# Editing an antibody Fv against an adenosylcobinamide kinase

The target was a bifunctional adenosylcobinamide kinase/adenosylcobinamide-phosphate guanylyltransferase from an unclassified Lysinibacillus.

Target sequence: MHVFIGGAYNGKTAYVTQLLEEQEVAVMNGVIPEVAPACDALIIKNLEHWLIKQNLEEDEVIVKNILTNLKILEEGCQLYIIVTDMGRGVVPMEKQTRLLRDTCGRLYQALFAEAKQVDRIWYGIAERIK

Starting Fv: VH: QVQLQHSGGGLEQPGGSLRISCAASGFPVLLENMSWVRQAPGKGLQWVSTIIDLSGTTHYADSVRGRFTVSRDTSKNMVYLQMNSLRVEDTALYYCVKMNDEDAFWGQGTLVTVSS VL: DIQMTQSPATLSVSPGETVTLSCRASQSINGFIAWYRHKAGQAPMILVSGLVGRISGAPARFSGSGYGTEFTLTITSLQSEDFAVYYCLQQYSDRHTFGQGTKVEVK

The two are predicted to dock like this:
């Protein structure tokens, strides 16, 4: 599993897509498939779009289930996860926004722990951070 | 289907205030960068402001900094532009835009007129 | 702020022609450029991104090129809907800036 992280307007998807341009690639946008598609590489992006639909009061269970599903998918293809850097923005006042931000933070820590490689994308340039 | 529905435009006097609104459907505004872009009569496009996805960080063009405030109500899936200390040069068609580094979706815009 | 300078200001051409529009940044923006077509009475339409190329749903006759400070938009075989104003936009900095536009008009 290879994780890419960067802020808005940093070219994350374009970088990963170009890296994999000679392979058979499937892209999942805000979706975690139950079964690996027929592909050499699977890109999963915008996991927060999937998370916002979940009951975030049980965030530890959600994160564990995501990691378990990703490990199963990785058995069938090369897995590439693109995540958005939350930065040091102002703490949100709304409870649901805080829950989502906290859940994303826990998910990202778990992804970074499981990944073989983690790169930060900044202005279209990758920097290895694990 | 992504849709951006504008409201709140109108006529104001210099020094007045106005709030314009953008109702989004088909995506949560919390998870997208939402921008305001304007076009004054006979002029080109001008970026005005952006509110960044989960971080909620805001950015402004120099011409509106300190006078305009971009905000959102994530429970109603709304984006707002509060315009204070209005000037004649703020007269423009204001677009709400779902804007990122790979694509953009534009609303139809709402007209703000500032005149005495 | 990063200034985006478009040229020419106005271009008079016939339908079916191929045209190239230019955009220059006051400093490097790597590939963080977008190109828009703006027809009167309609919302602007994104055509090309320097990061992904032609945007899904944009006509195949549009292509972009460039990196750093110099960028071009090429329109092959101009159609009637292509007589419009074209803008480049930099999204390299947090404070986005549009070029002043190029008007493409019928000869």

The prefixes H: and L: mark the antibody's heavy and light chains, each numbered sequentially, and unprefixed residues belong to the target. All structures and binding effects were computed with a model, not measured.

The site included a loop from A8 to G11, a second loop bearing Y123 and G124, and helical residues such as H49, I52, T97 and L100. Initially, both antibody chains surrounded Y9, the light chain covered Y123, and CDR-H1 and CDR-H2 reached the helices. Each round edited the incumbent, the best design so far, and was compared with it.

## Round 1

The edits were H:N33->P in CDR-H1 and L:Q91->L in CDR-L3. Both original amides packed against Y9.

Predicted binding was much stronger, and the variant became the incumbent. Both replacements kept the Y9 contact, and H:P33 added A8. Nearby, H:P28 reached H49, while H:L54 gained packing on T97 and a backbone hydrogen bond with M86. Less polar surroundings may have suited the tyrosine ring, although the two edits were not separated.

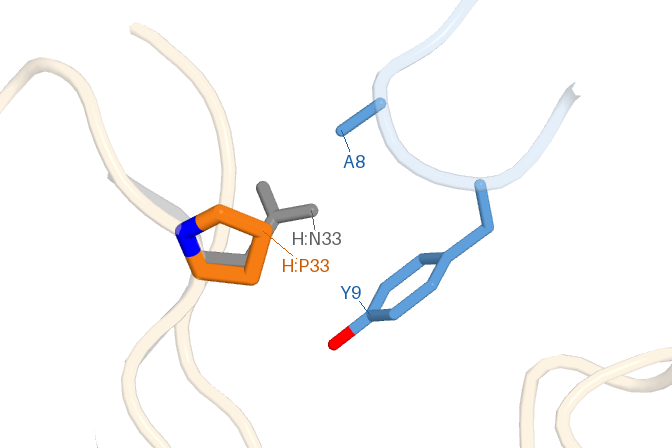
H:N33->P beside A8 and Y9, with the old side chain gray, the new one orange and target residues blue. Each close-up shows one of several predicted models, with close polar atoms joined by dashes; a bond that most other predictions lack is treated as absent in the text.

## Round 2

CDR-H3 received H:N100->K and H:E102->Q. H:N100 only grazed A8 and Y9, whereas H:E102 packed on T13, hydrogen-bonded to it and formed a salt bridge with K45.

A large predicted loss left the incumbent in place. The lysine made only marginal contacts, and the glutamine merely brushed T13. The H:L54 backbone bond and the packing of L:L91 on Y9 also disappeared. Removing an acid and adding a base near K45 plausibly hurt, but either edit could have dominated.

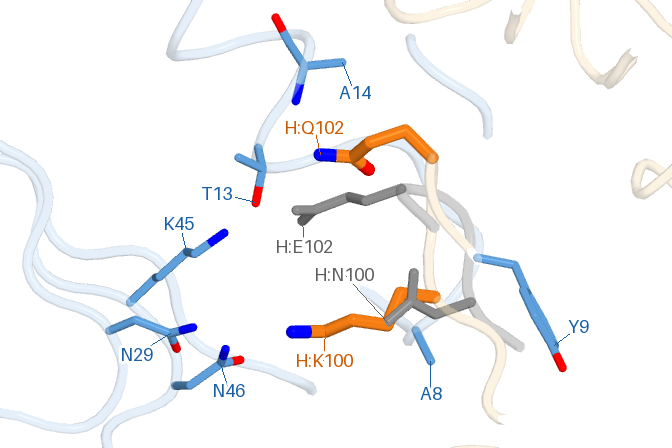
H:N100->K and H:E102->Q with target residues including Y9, T13 and K45.

## Round 3

This round combined H:D103->T in CDR-H3, L:G31->N in CDR-L1 and the reversion L:L91->Q. Of the old residues, only L:L91 had a steady target contact, with Y9.

Predicted binding was essentially unchanged, so the incumbent stayed. Glutamine again packed on Y9, and the other two positions remained out of contact. CDR-H2 gained one contact and shed others. Leucine at L:91 therefore seemed dispensable, unless the accompanying edits masked its loss.

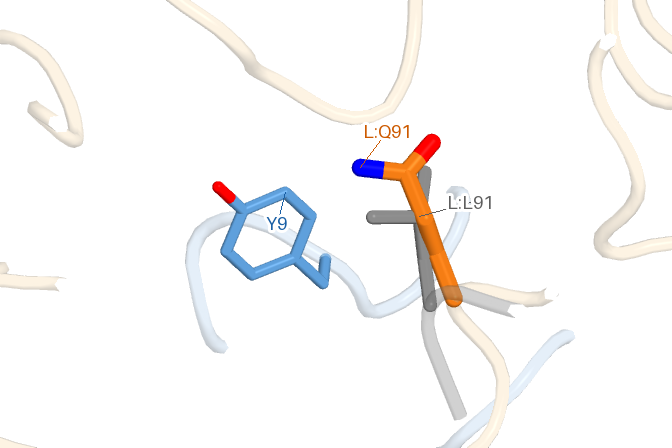
L:L91->Q beside Y9.

## Round 4

The edits were H:D53->G, L:G31->N and L:H96->F. H:D53 in CDR-H2 rested on G87, L:G31 had no steady partner, and L:H96 in CDR-L3 packed on Y9.

The combination was computed to be favorable, and all three edits were carried forward. L:F96 packed on Y9, while H:G53 and L:N31 made no lasting contact. L:L51 reached A14, although the A8, M86 and T97 contacts gained in round 1 were lost. A more hydrophobic ring beside Y9 could explain the gain, as could a more flexible CDR-H2.

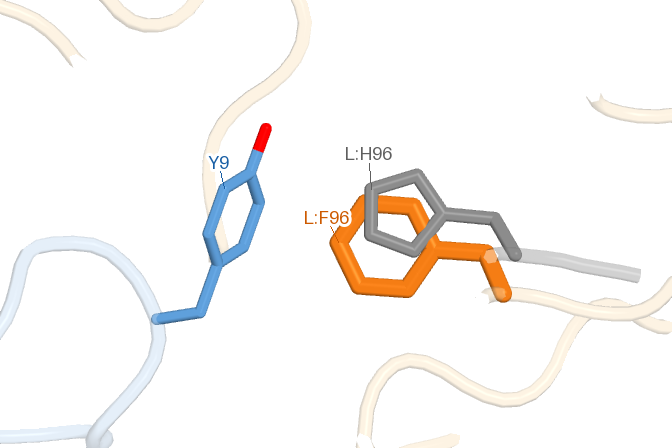
L:H96->F beside Y9.

## Round 5

The single edit H:L54->S replaced a CDR-H2 leucine that lay against M86, L100 and R101.

By the model, the variant was far less likely to bind, and it was discarded. Serine retained only M86. Being short and polar, it probably could not cover the nonpolar surface offered by L100 and the aliphatic stem of R101.

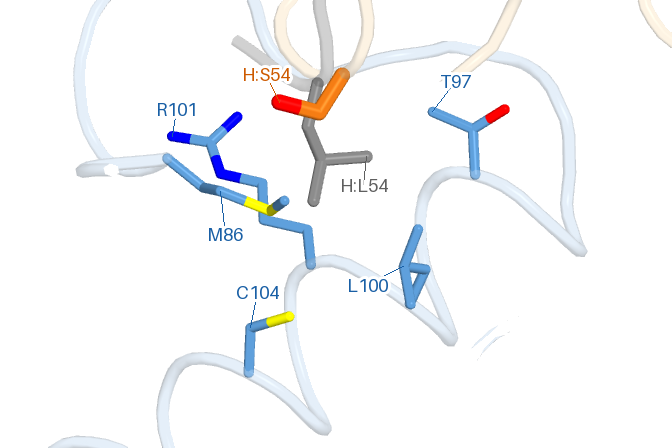
H:L54->S with M86, T97, L100, R101 and C104.

## Round 6

H:T50->P and H:S55->I both altered CDR-H2. The threonine lightly touched Y9, and the serine skirted M86, G89 and V90.

Predicted binding was weaker, and neither edit was kept. Proline had no steady contact, and isoleucine only grazed R88 and V90. H:D101 gained packing on G11, but L:N30 lost its hydrogen bond to the Y123 backbone and L:L51 left A14. Proline may have distorted the local backbone, while the bulkier isoleucine found little to pack against.

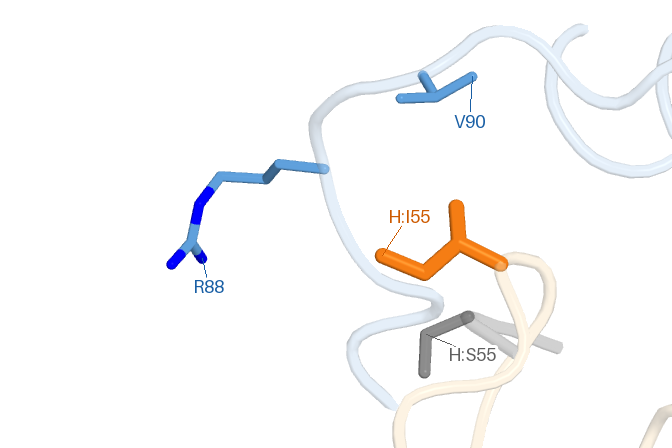
H:S55->I near R88 and V90, with the old binder laid onto the new pose.

## Round 7

L:F32->L changed a CDR-L1 residue whose ring spanned N10, G11, Y123 and G124.

The result was a predicted loss, so phenylalanine stayed. Leucine packed on Y123 alone, and new hydrogen bonds from H:D101 to the A8 and N10 backbone did not compensate. A broad, flat ring apparently bridged the two target loops better, since glycines leave their backbone open to close packing.

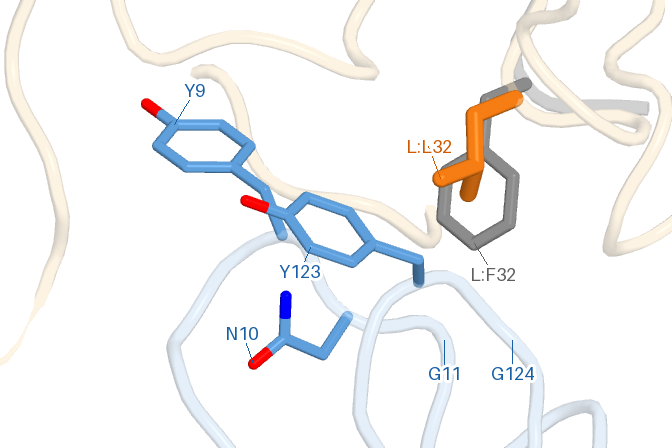
L:F32->L with Y9, N10, G11, Y123 and G124.

## Round 8

The edit L:S93->L replaced a CDR-L3 serine that made only glancing contact with Y123.

Predicted binding was stronger, and this variant became the incumbent. Leucine packed on W122, and its backbone hydrogen-bonded to Y123, although L:F32 lost G124. The larger nonpolar side chain probably helped by covering tryptophan surface beyond the reach of serine.

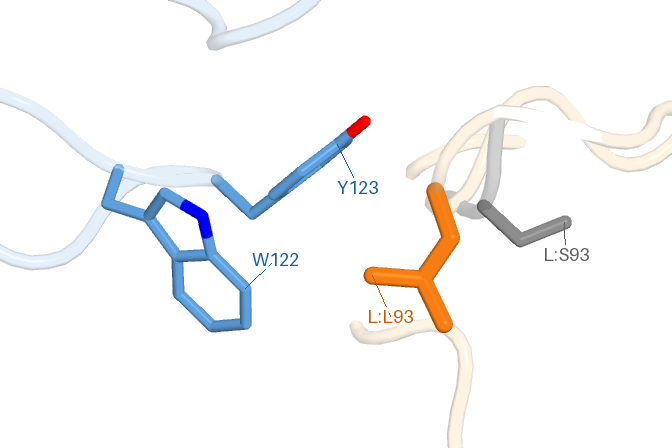
L:S93->L beside W122 and Y123.

## Round 9

H:L54->K was paired with L:F96->W. The leucine now contacted M86, L100, R101 and C104, and the phenylalanine packed on Y9.

The pair was computed to be highly unfavorable and was rejected. The model could not place the antibody reliably, so no new contacts could be read. Lysine may have brought charge into a nonpolar patch beside the positive R101, or tryptophan may have crowded Y9.

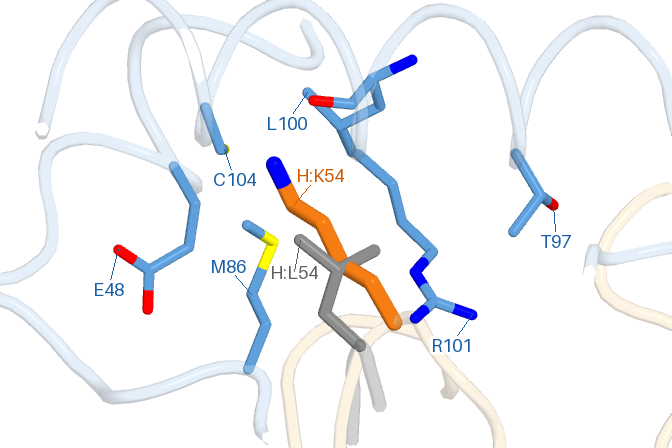
H:L54->K among residues including M86, L100 and R101, with the variant laid onto the earlier design's pose.

## Round 10

H:D101->E in CDR-H3 accompanied the reversion L:L93->S. The aspartate packed on Y9 and hydrogen-bonded to the G11 backbone, while the leucine engaged W122 and Y123.

The model judged binding less likely, and the incumbent remained. Glutamate kept the Y9 packing and bonded to the backbone of Y9, N10 and G11, but serine gave up W122. Given round 8, the reversion could account for the loss. Whatever the extra hydrogen bonds contributed, it was not enough.

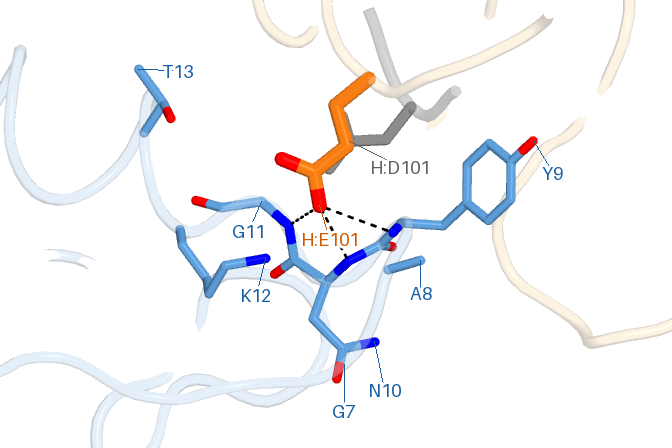
H:D101->E beside the target segment from G7 to T13.

## Round 11

The edits were H:L31->E, H:L54->T and H:D101->E. H:L31 in CDR-H1 packed on E48, H49 and I52, H:L54 occupied the patch around L100, and H:D101 held Y9 and G11.

Predicted binding was far weaker, and the variant, which had no dependable pose, was dropped. Glutamate at H:31 might have repelled E48, and threonine at H:54 might have shared the shortcomings of serine. The individual effects remained unknown.

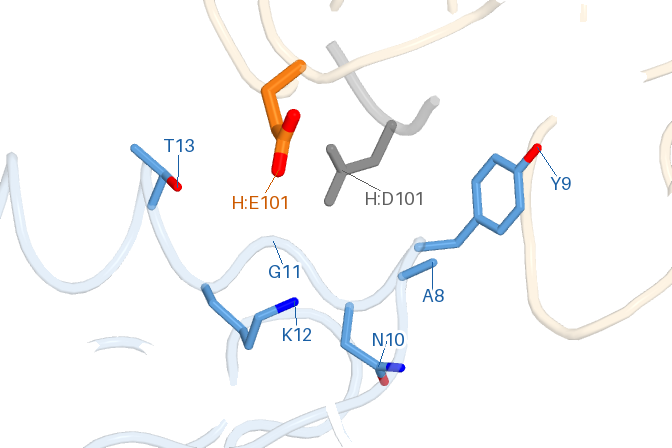
H:D101->E beside A8 through T13, with the variant laid onto the earlier design's pose.

## Round 12

H:L30->F, H:I52->L and H:D101->G altered all three heavy-chain CDRs. H:L30 had packed on T97, H:I52 on Y9, and H:D101 had engaged Y9 and G11.

A large predicted loss followed, and the edits were set aside. The pose was too uncertain to interpret. Glycine necessarily removed the carboxylate available to the target's backbone, but the reshaped hydrophobic side chains could also have fitted poorly.

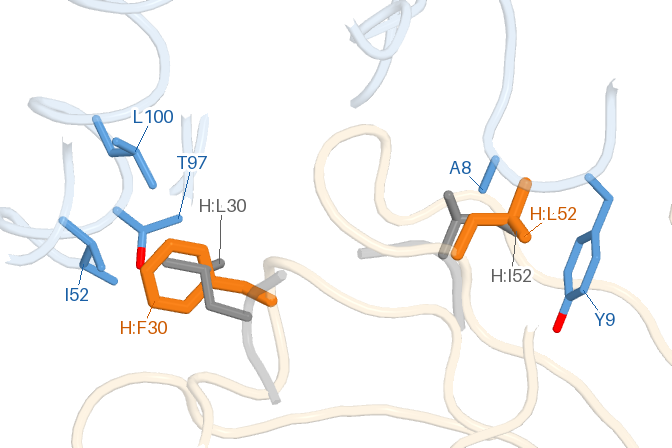
H:L30->F and H:I52->L with target residues A8, Y9, I52, T97 and L100.

## Round 13

L:F32->L was tried again, now alongside the inherited L:L93. The phenylalanine contacted N10, G11 and Y123.

The edit was computed to be unfavorable and was not retained. Leucine again kept only Y123, and L:L93 lost its backbone hydrogen bond. Despite new contacts elsewhere, the repeated result supported a role for the ring in spanning both loops.

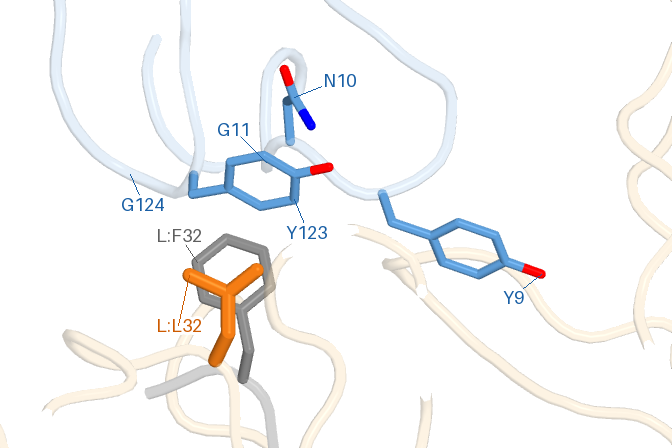
L:F32->L between Y9 through G11 and the Y123, G124 pair.

## Round 14

H:I52->V shortened a CDR-H2 side chain that packed on Y9.

Predicted binding stayed about level, and the incumbent was kept. Valine only brushed A8, but H:T50 now packed on Y9. This neighbor may have made up for the missing methyl group.

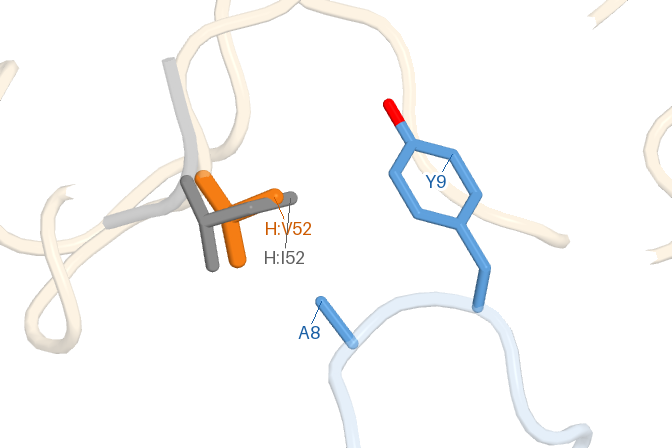
H:I52->V near A8 and Y9.

## Round 15

H:N100->I replaced a CDR-H3 asparagine that scarcely touched Y9.

The variant was much less likely to bind, by the model, and was rejected. Isoleucine packed on Y9 and made a backbone hydrogen bond to it, and L:D94 gained bonds to Y123, yet H:D101 lost its bond to G11. The contacts alone explained the large loss poorly. Asparagine may have supported a loop shape that neither isoleucine nor the lysine of round 2 preserved.

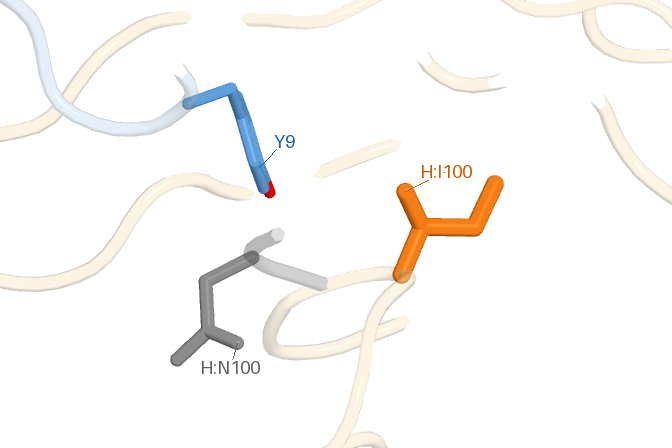
H:N100->I beside Y9, with the old binder laid onto the new pose.

## Round 16

L:F32->R put a flexible, charged side chain in place of the ring lying on N10, G11 and Y123.

Predicted binding fell sharply, and the incumbent stood. Arginine packed on Y123 and hydrogen-bonded to the Y9 backbone, but it no longer covered N10 and G11. L:N30 lost its bond to Y123, while L:D94 gained one. Like leucine, arginine seemed unable to replace the ring's packing, and partly burying its charge may have added a cost.

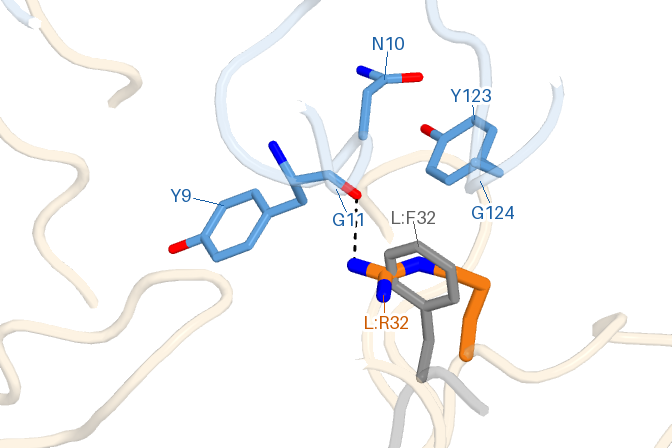
L:F32->R with Y9, N10, G11, Y123 and G124.

## The final design

The best design came from round 8 and carried H:N33->P, H:D53->G, L:G31->N, L:Q91->L, L:S93->L and L:H96->F. Its predicted binding was much stronger than that of the starting Fv, and the model was confident of its interface.

Final Fv: VH: QVQLQHSGGGLEQPGGSLRISCAASGFPVLLEPMSWVRQAPGKGLQWVSTIIGLSGTTHYADSVRGRFTVSRDTSKNMVYLQMNSLRVEDTALYYCVKMNDEDAFWGQGTLVTVSS VL: DIQMTQSPATLSVSPGETVTLSCRASQSINNFIAWYRHKAGQAPMILVSGLVGRISGAPARFSGSGYGTEFTLTITSLQSEDFAVYYCLQLYLDRFTFGQGTKVEVK

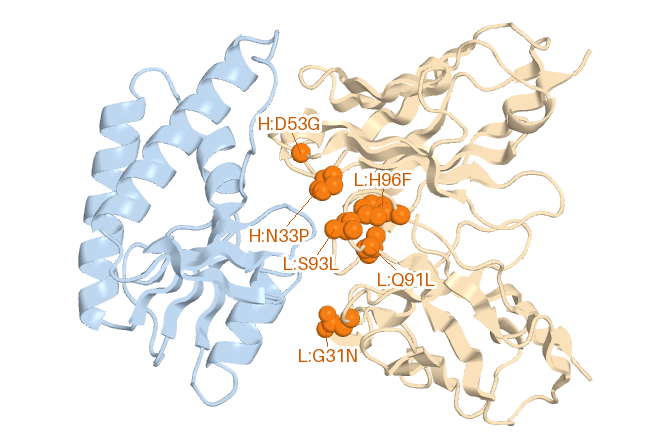
The final complex, with the target pale blue, the binder pale orange and side chains that differ from the start as orange spheres.

## What the target wants from a binder

The predictions favored three features most clearly, each supported by a single edit: an aromatic ring at L:32 spanning N10, G11 and Y123, a leucine-sized hydrophobe at H:54 against M86, L100, R101 and C104, and a leucine at L:93 on W122.

Around Y9, the favored design placed nonpolar H:P33, H:I52 and L:F96, with valine tolerated at H:52. H:M99 bonded to Y9 through its backbone, and the acid H:D101 bonded to the G11 backbone. H:L31 covered the helix bearing H49 and I52. Support for these residues was less direct, coming mainly from contacts and combined edits.

The predictions argued against small polar residues at H:54 or L:93, against leucine or arginine at L:32, and against replacing H:N100 despite its sparse contacts. More tentatively, they disfavored charge at H:31 or H:54 and removal of the acids at H:101 and H:102. Extra hydrogen bonds repeatedly failed to offset lost packing in the model.